User: The target is a viral toxin of the HicA family, from a type II toxin-antitoxin system, and the binder is a nanobody.

Target: MKTDKAIEKMRRNKRNWTIPKLKVIAARCGISCVSNGSTHHVFRLEGVVEHLSIPFNGKDIHPDYITKFLRLIDKATGEK

Starting nanobody: EVQLVESGGGLVQAGGSLRLSCVASGITISNRRLAWYRQPPGNERDWVATIFRSSIFYADSVKGRFTVSRDNAKNTLYLQMNSLEPEDTATYYCWDFRKQIWGQGTLVTVSS

Where do they meet?

Reply: The site centers on a helix end and the stretch after it, target Ala27 to Ser32, along with Leu45 and Glu46 in a loop and Ala76 and Thr77 in another helix. Numbering is sequential along each chain, not an antibody scheme. Every structure here is predicted, and every effect comes from comparing modelled interfaces rather than from measurement.

User: What do the binder edits R53Y in CDR2 and Q100Y in CDR3 do?

Reply: They are predicted to weaken binding. Tyr53 rests against target Glu46 as arginine did, while Tyr100 turns a faint touch on target Lys2 into packing and adds a hydrogen bond to Glu79. Losing the positive charge beside Glu46 may outweigh those gains. The starting design remains the current lead.

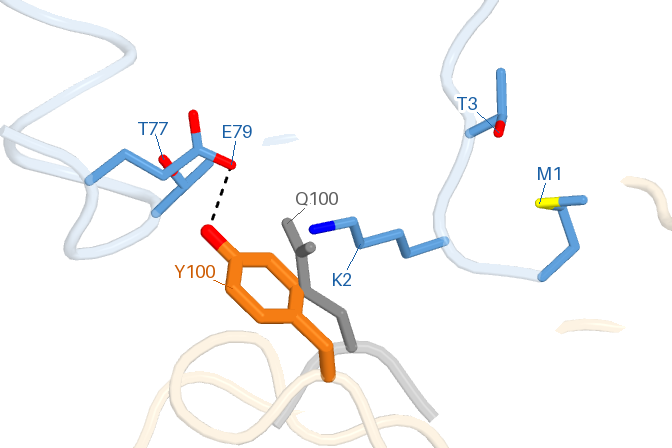
Q100Y near target Lys2 and Glu79, with the old side chain gray, the new one orange and target residues blue. Here and below, any dashes link polar atoms that lie close in one sampled model; some don't hold up in repeat predictions, and the text doesn't count them.

User: What about F57G in CDR2 with R98N in CDR3?

Reply: Computed binding goes down sharply, and the nanobody cannot be placed reliably. Phe57 covers target Ala27, Gly30, Ile31 and Ser32, whereas Arg98 only grazes target Thr77. Removing the ring is the likelier cause, though neither edit is isolated.

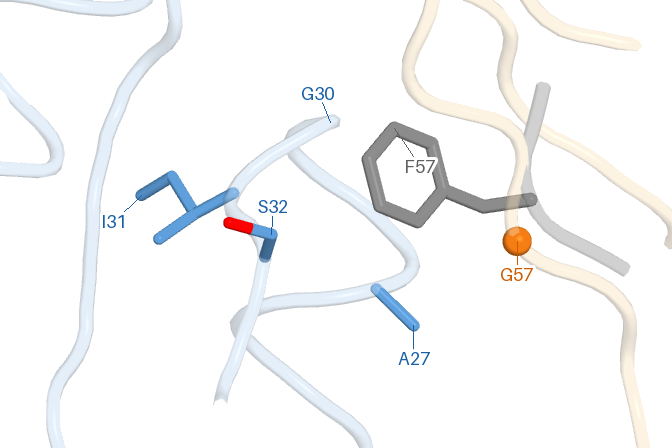
F57G beside target Ala27, Gly30, Ile31 and Ser32.

User: And R33M in CDR1 with T50V in CDR2?

Reply: This step is predicted to be very damaging, leaving no dependable pose. Arg33 hydrogen-bonds to the target backbone at Cys29 and Ala76, and Thr50 does so at Arg28. Neither new side chain can donate such a bond, which may explain the loss.

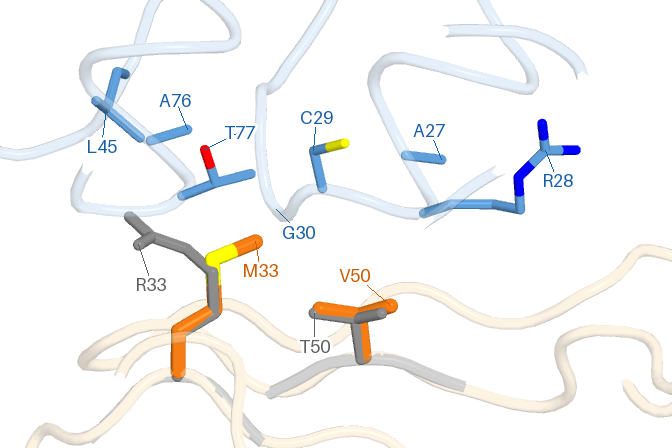
R33M and T50V overlaid on the current lead's pose, near target Arg28, Cys29 and Ala76.

User: How do T50W and S54R, both in CDR2, fare?

Reply: Predicted binding is greatly reduced, and the new contacts are uncertain. Tryptophan probably crowds the spot where threonine meets target Arg28. Arginine complements the charge of target Glu46, but may be too long to reproduce serine's hydrogen bond to it.

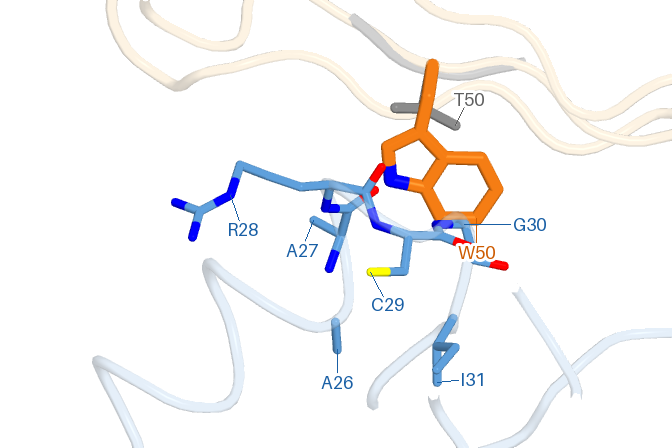
T50W overlaid on the current lead's pose, near target Ala27, Arg28 and Cys29.

User: What happens with F57I and Q100R?

Reply: The pair is computed to be strongly unfavorable, with no trustworthy placement. Gln100 has only a glancing contact with target Lys2 to lose. Isoleucine is hydrophobic, but its branched shape may not replace a flat ring over target Gly30.

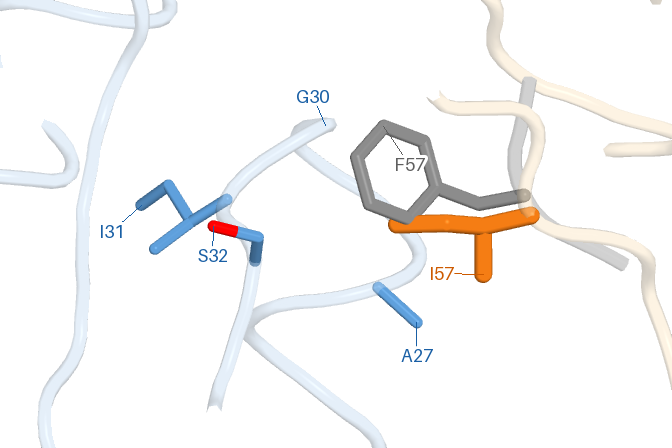
F57I beside target Ala27, Gly30, Ile31 and Ser32.

User: Suppose R33M comes with T50E?

Reply: Computed binding goes far down, and no clear pose emerges. Glutamate might seem a partner for target Arg28, but Thr50 bonds to that residue's backbone, probably as a donor, a role a carboxylate cannot fill. The bonds from Arg33 are removed too.

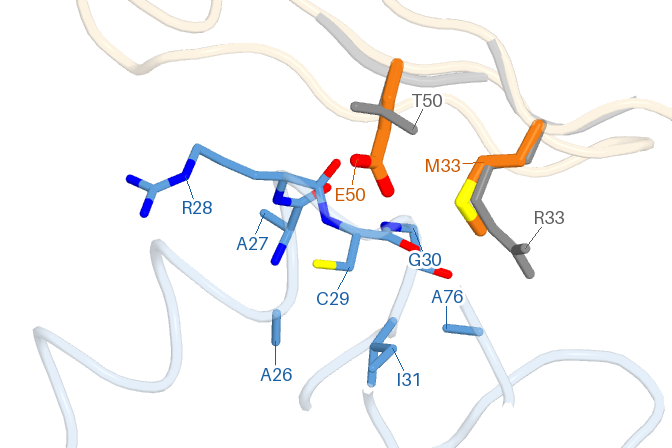
T50E and R33M overlaid on the current lead's pose, near target Arg28, Cys29 and Ala76.

User: What of F57V with Q100K?

Reply: They are predicted to weaken binding severely, leaving the geometry unresolved. Valine is probably too small to span target Ala27 to Ser32 as phenylalanine does. The lysine's share cannot be separated here.

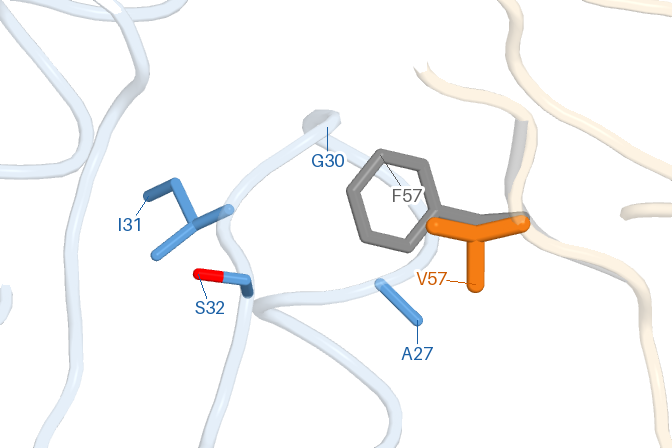
F57V overlaid on the current lead's pose, near target Ala27, Gly30 and Ser32.

User: And R53E with F57L?

Reply: Predicted binding is much reduced, without a reliable complex. Leucine lacks the flat face that lies over target Gly30, and Glu53 would put a negative charge against target Glu46. Either could be responsible.

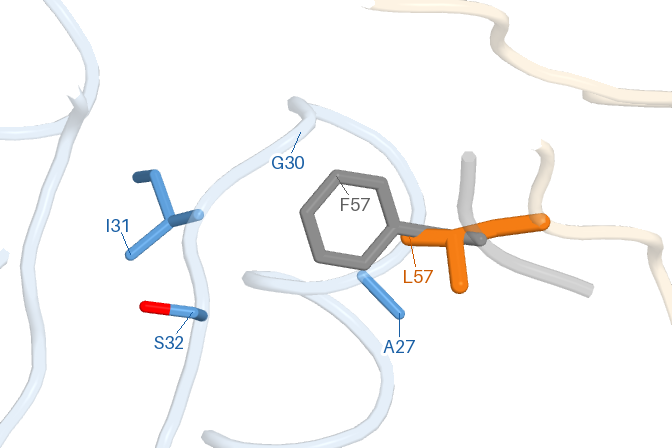
F57L beside target Ala27, Gly30, Ile31 and Ser32.

User: How does R53E do with Q100K?

Reply: This step is computed to be highly unfavorable. The pose is uncertain even with Phe57 intact. Since Gln100 hardly reaches target Lys2, repulsion between binder Glu53 and target Glu46 is the more plausible explanation.

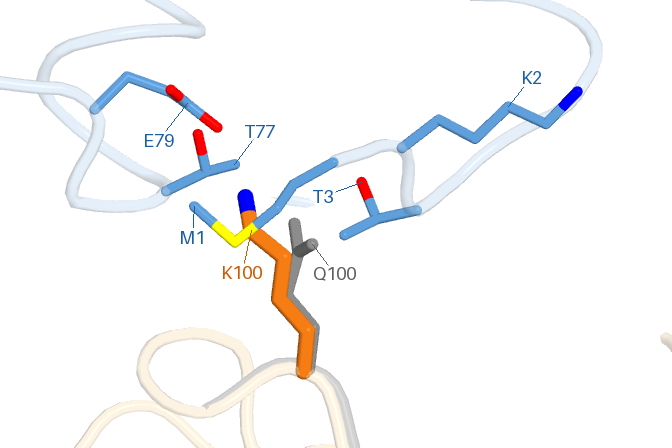
Q100K overlaid on the current lead's pose, near target Lys2, Thr77 and Glu79.

User: What about R33P with Q100K?

Reply: Predicted binding is improved, and both edits enter the current lead. Pro33 gives up arginine's hydrogen bonds and only brushes target Cys29 and Ala76, while Lys100 grazes target Thr77 instead of Lys2. Binder Glu44 also loses its salt bridge to target Lys5.

In exchange, binder Phe97 gains packing against target Arg28, and binder Arg98 bonds to the backbone of target Ala76 and settles against Thr77. The compact proline may let CDR3 move closer, though neither edit can take sole credit. Arg33 is dispensable here, which points toward Thr50 in the earlier R33M pairs.

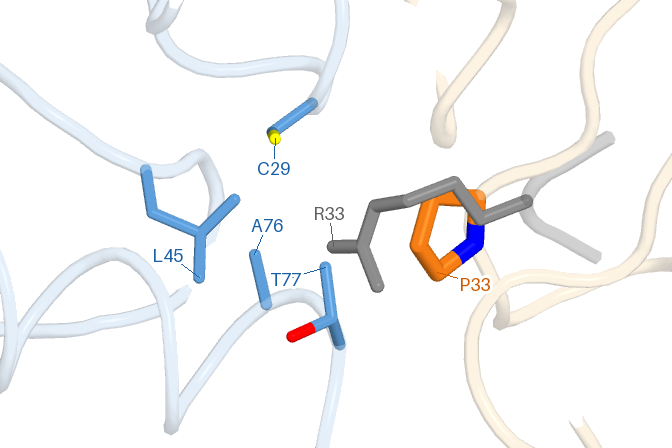
R33P near target Cys29, Leu45, Ala76 and Thr77.

User: What do F97L and R98I in CDR3 do?

Reply: They are predicted to strengthen binding and are carried into the current lead. Phe97 touched target Arg28, Cys29 and Thr77, whereas Leu97 keeps only Cys29. Ile98 loses the backbone bond to target Ala76 and scarcely meets Thr77. Binder Phe52 gains packing on Ala76, so smaller side chains may allow a better fit, but the contacts do not fully explain the gain.

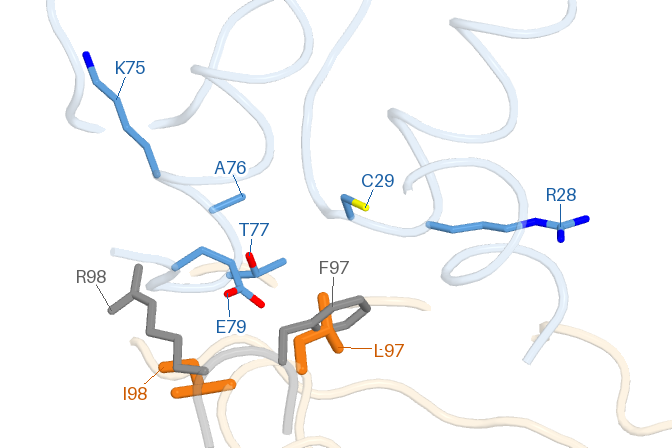
F97L and R98I near target Arg28, Cys29, Ala76 and Thr77.

User: And I29V in CDR1 with I98Y?

Reply: Computed binding goes down. Binder position 29 has no consistent target contact either way. Tyr98 packs against target Thr77 and Gly78, and binder Lys100 gains a bond to the Thr77 backbone. However, binder Ser55 loses its hydrogen bonds to target Glu46, and Phe52 trades target Ala76 for Glu46. The larger ring may favor CDR3 contact at CDR2's expense.

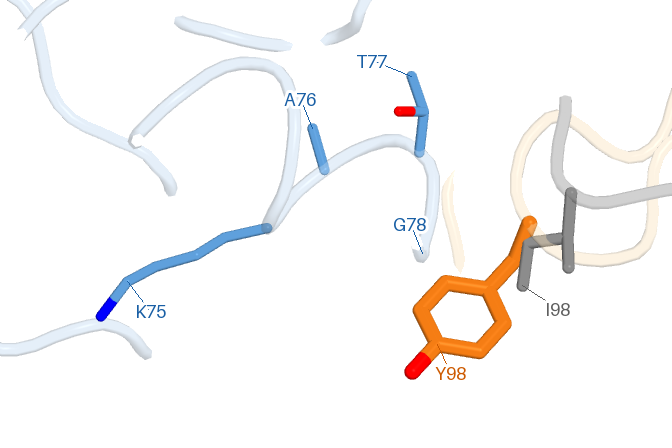
I98Y near target Ala76, Thr77 and Gly78.

User: How about P33V with S55M in CDR2?

Reply: This step is predicted to be very damaging. Val33 gains packing on target Cys29, but Met55 replaces serine's hydrogen bonds to target Glu46 with faint touches there and at Ser32. Binder Trp95 and Trp102 also leave target Met1. The lost polar anchoring is a plausible cause.

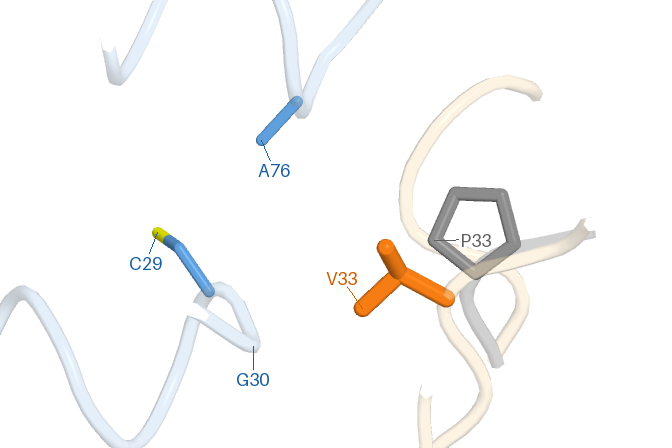
P33V near target Cys29, Gly30 and Ala76.

User: What follows from S55Y and L97T?

Reply: Predicted binding is sharply reduced, with no credible placement. Tyrosine keeps a hydroxyl but probably holds it too far out for target Glu46, and threonine offers target Cys29 less hydrophobic surface than leucine.

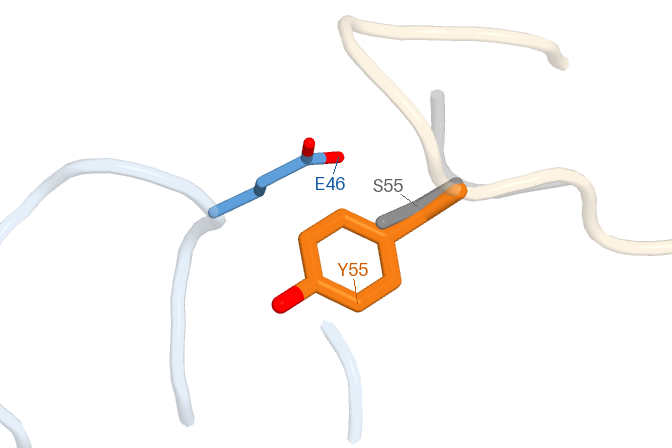
S55Y overlaid on the current lead's pose, beside target Glu46.

User: And F52L with S54T, both in CDR2?

Reply: They are computed to be strongly unfavorable, and the pose becomes doubtful. Phe52 bridges target Gly30, Leu45 and Ala76, which leucine may not manage. Threonine's extra methyl could also disturb the hydrogen bonds from Ser54 to target Glu46.

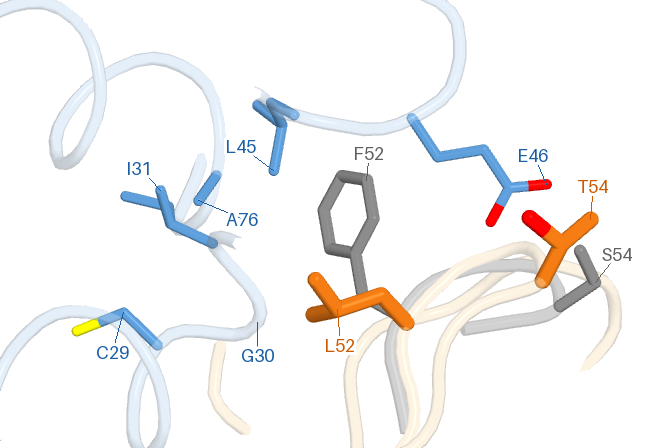
F52L and S54T overlaid on the current lead's pose, near target Gly30, Leu45, Glu46 and Ala76.

User: What about R53Y with L97A?

Reply: Computed binding goes down steeply, leaving no dependable contacts to read. In the current lead, Arg53 lies against target Glu46 and bonds to its backbone. Tyrosine removes the charge and perhaps that bond, while alanine probably falls short of target Cys29.

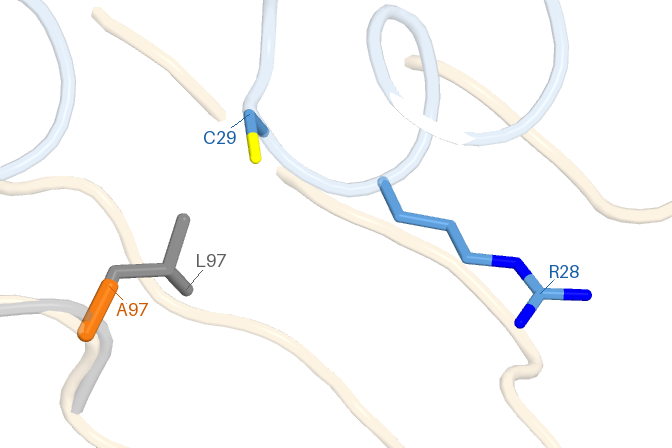
L97A overlaid on the current lead's pose, near target Arg28 and Cys29.

User: How does R53H fare with W95M in CDR3?

Reply: The pair is predicted to weaken binding greatly, and its placement is unclear. Histidine is shorter than arginine and mostly neutral, so it likely suits target Glu46 less well. Methionine lacks the broad ring that Trp95 presents to target Met1.

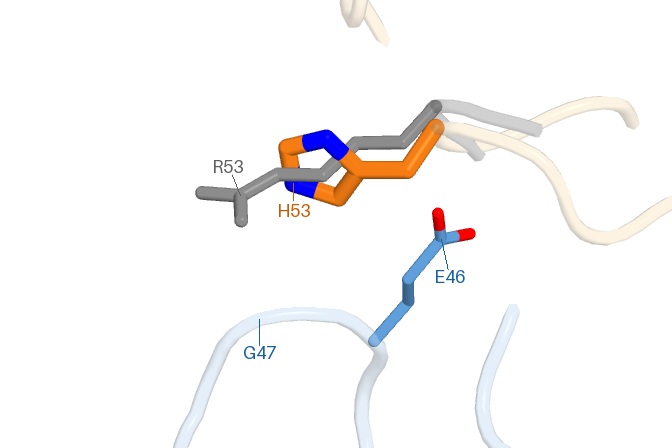
R53H overlaid on the current lead's pose, near target Glu46 and Gly47.

User: And T50W with L97Y?

Reply: This step is predicted to be severely damaging, with no settled pose. Tryptophan removes the hydroxyl that bonds to target Arg28, and tyrosine adds bulk beside target Cys29. Since position 97 accommodates phenylalanine in earlier designs, T50W is the stronger suspect.

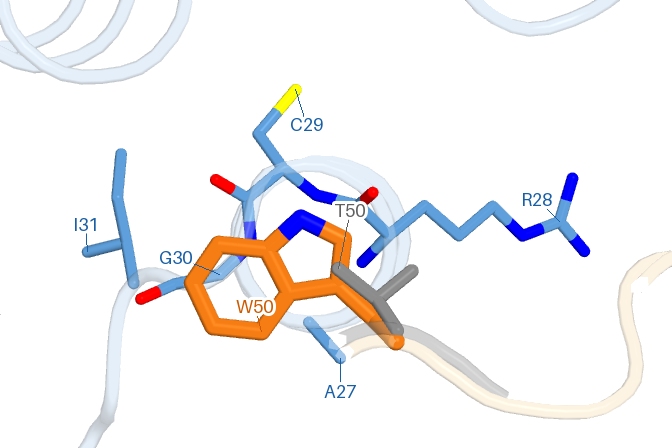
T50W overlaid on the current lead's pose, near target Arg28, Cys29 and Gly30.

User: Which design comes out best overall?

Reply: The one carrying R33P, F97L, R98I and Q100K. Its predicted binding is greatly improved over the start, although confidence in the modelled interface is only moderate.

Final design: EVQLVESGGGLVQAGGSLRLSCVASGITISNRPLAWYRQPPGNERDWVATIFRSSIFYADSVKGRFTVSRDNAKNTLYLQMNSLEPEDTATYYCWDLIKKIWGQGTLVTVSS

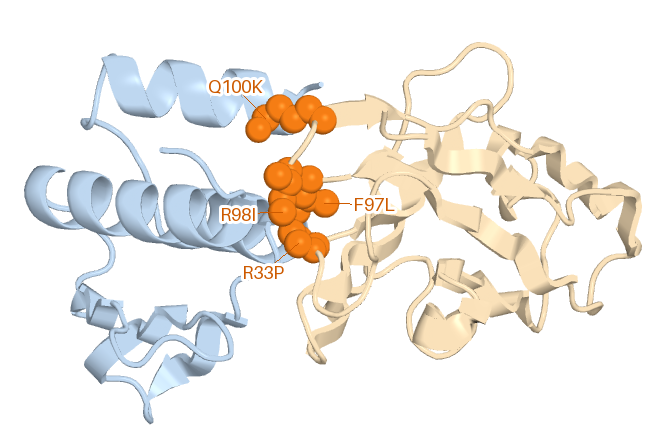
The whole final complex, with the target pale blue, the binder pale orange and the side chains that differ from the start as orange spheres.

User: So what does this target want from a binder?

Reply: The predictions favor an intact CDR2: a small hydrogen-bond donor, Thr50, for the backbone of target Arg28, flat aromatic rings at Phe52 and Phe57 around target Gly30, and positive Arg53 with small, polar Ser54 and Ser55 around target Glu46.

Around that core, binder Trp47 covers target Ala27 and Arg28, while binder Tyr37, Trp95 and Trp102 gather on target Met1. Binder Glu44 and Lys100 form salt bridges with target Lys2 and Glu79, respectively. Compact Pro33 and medium aliphatic side chains at 97 and 98 are also favored.

The predictions disfavor bulk at binder positions 50, 54 and 55, loss of the rings at 52 and 57, and loss of the positive charge at 53. Because the edits come in pairs, these single-position preferences are inferences. Extra contacts at the rim do not appear to compensate for disturbing CDR2.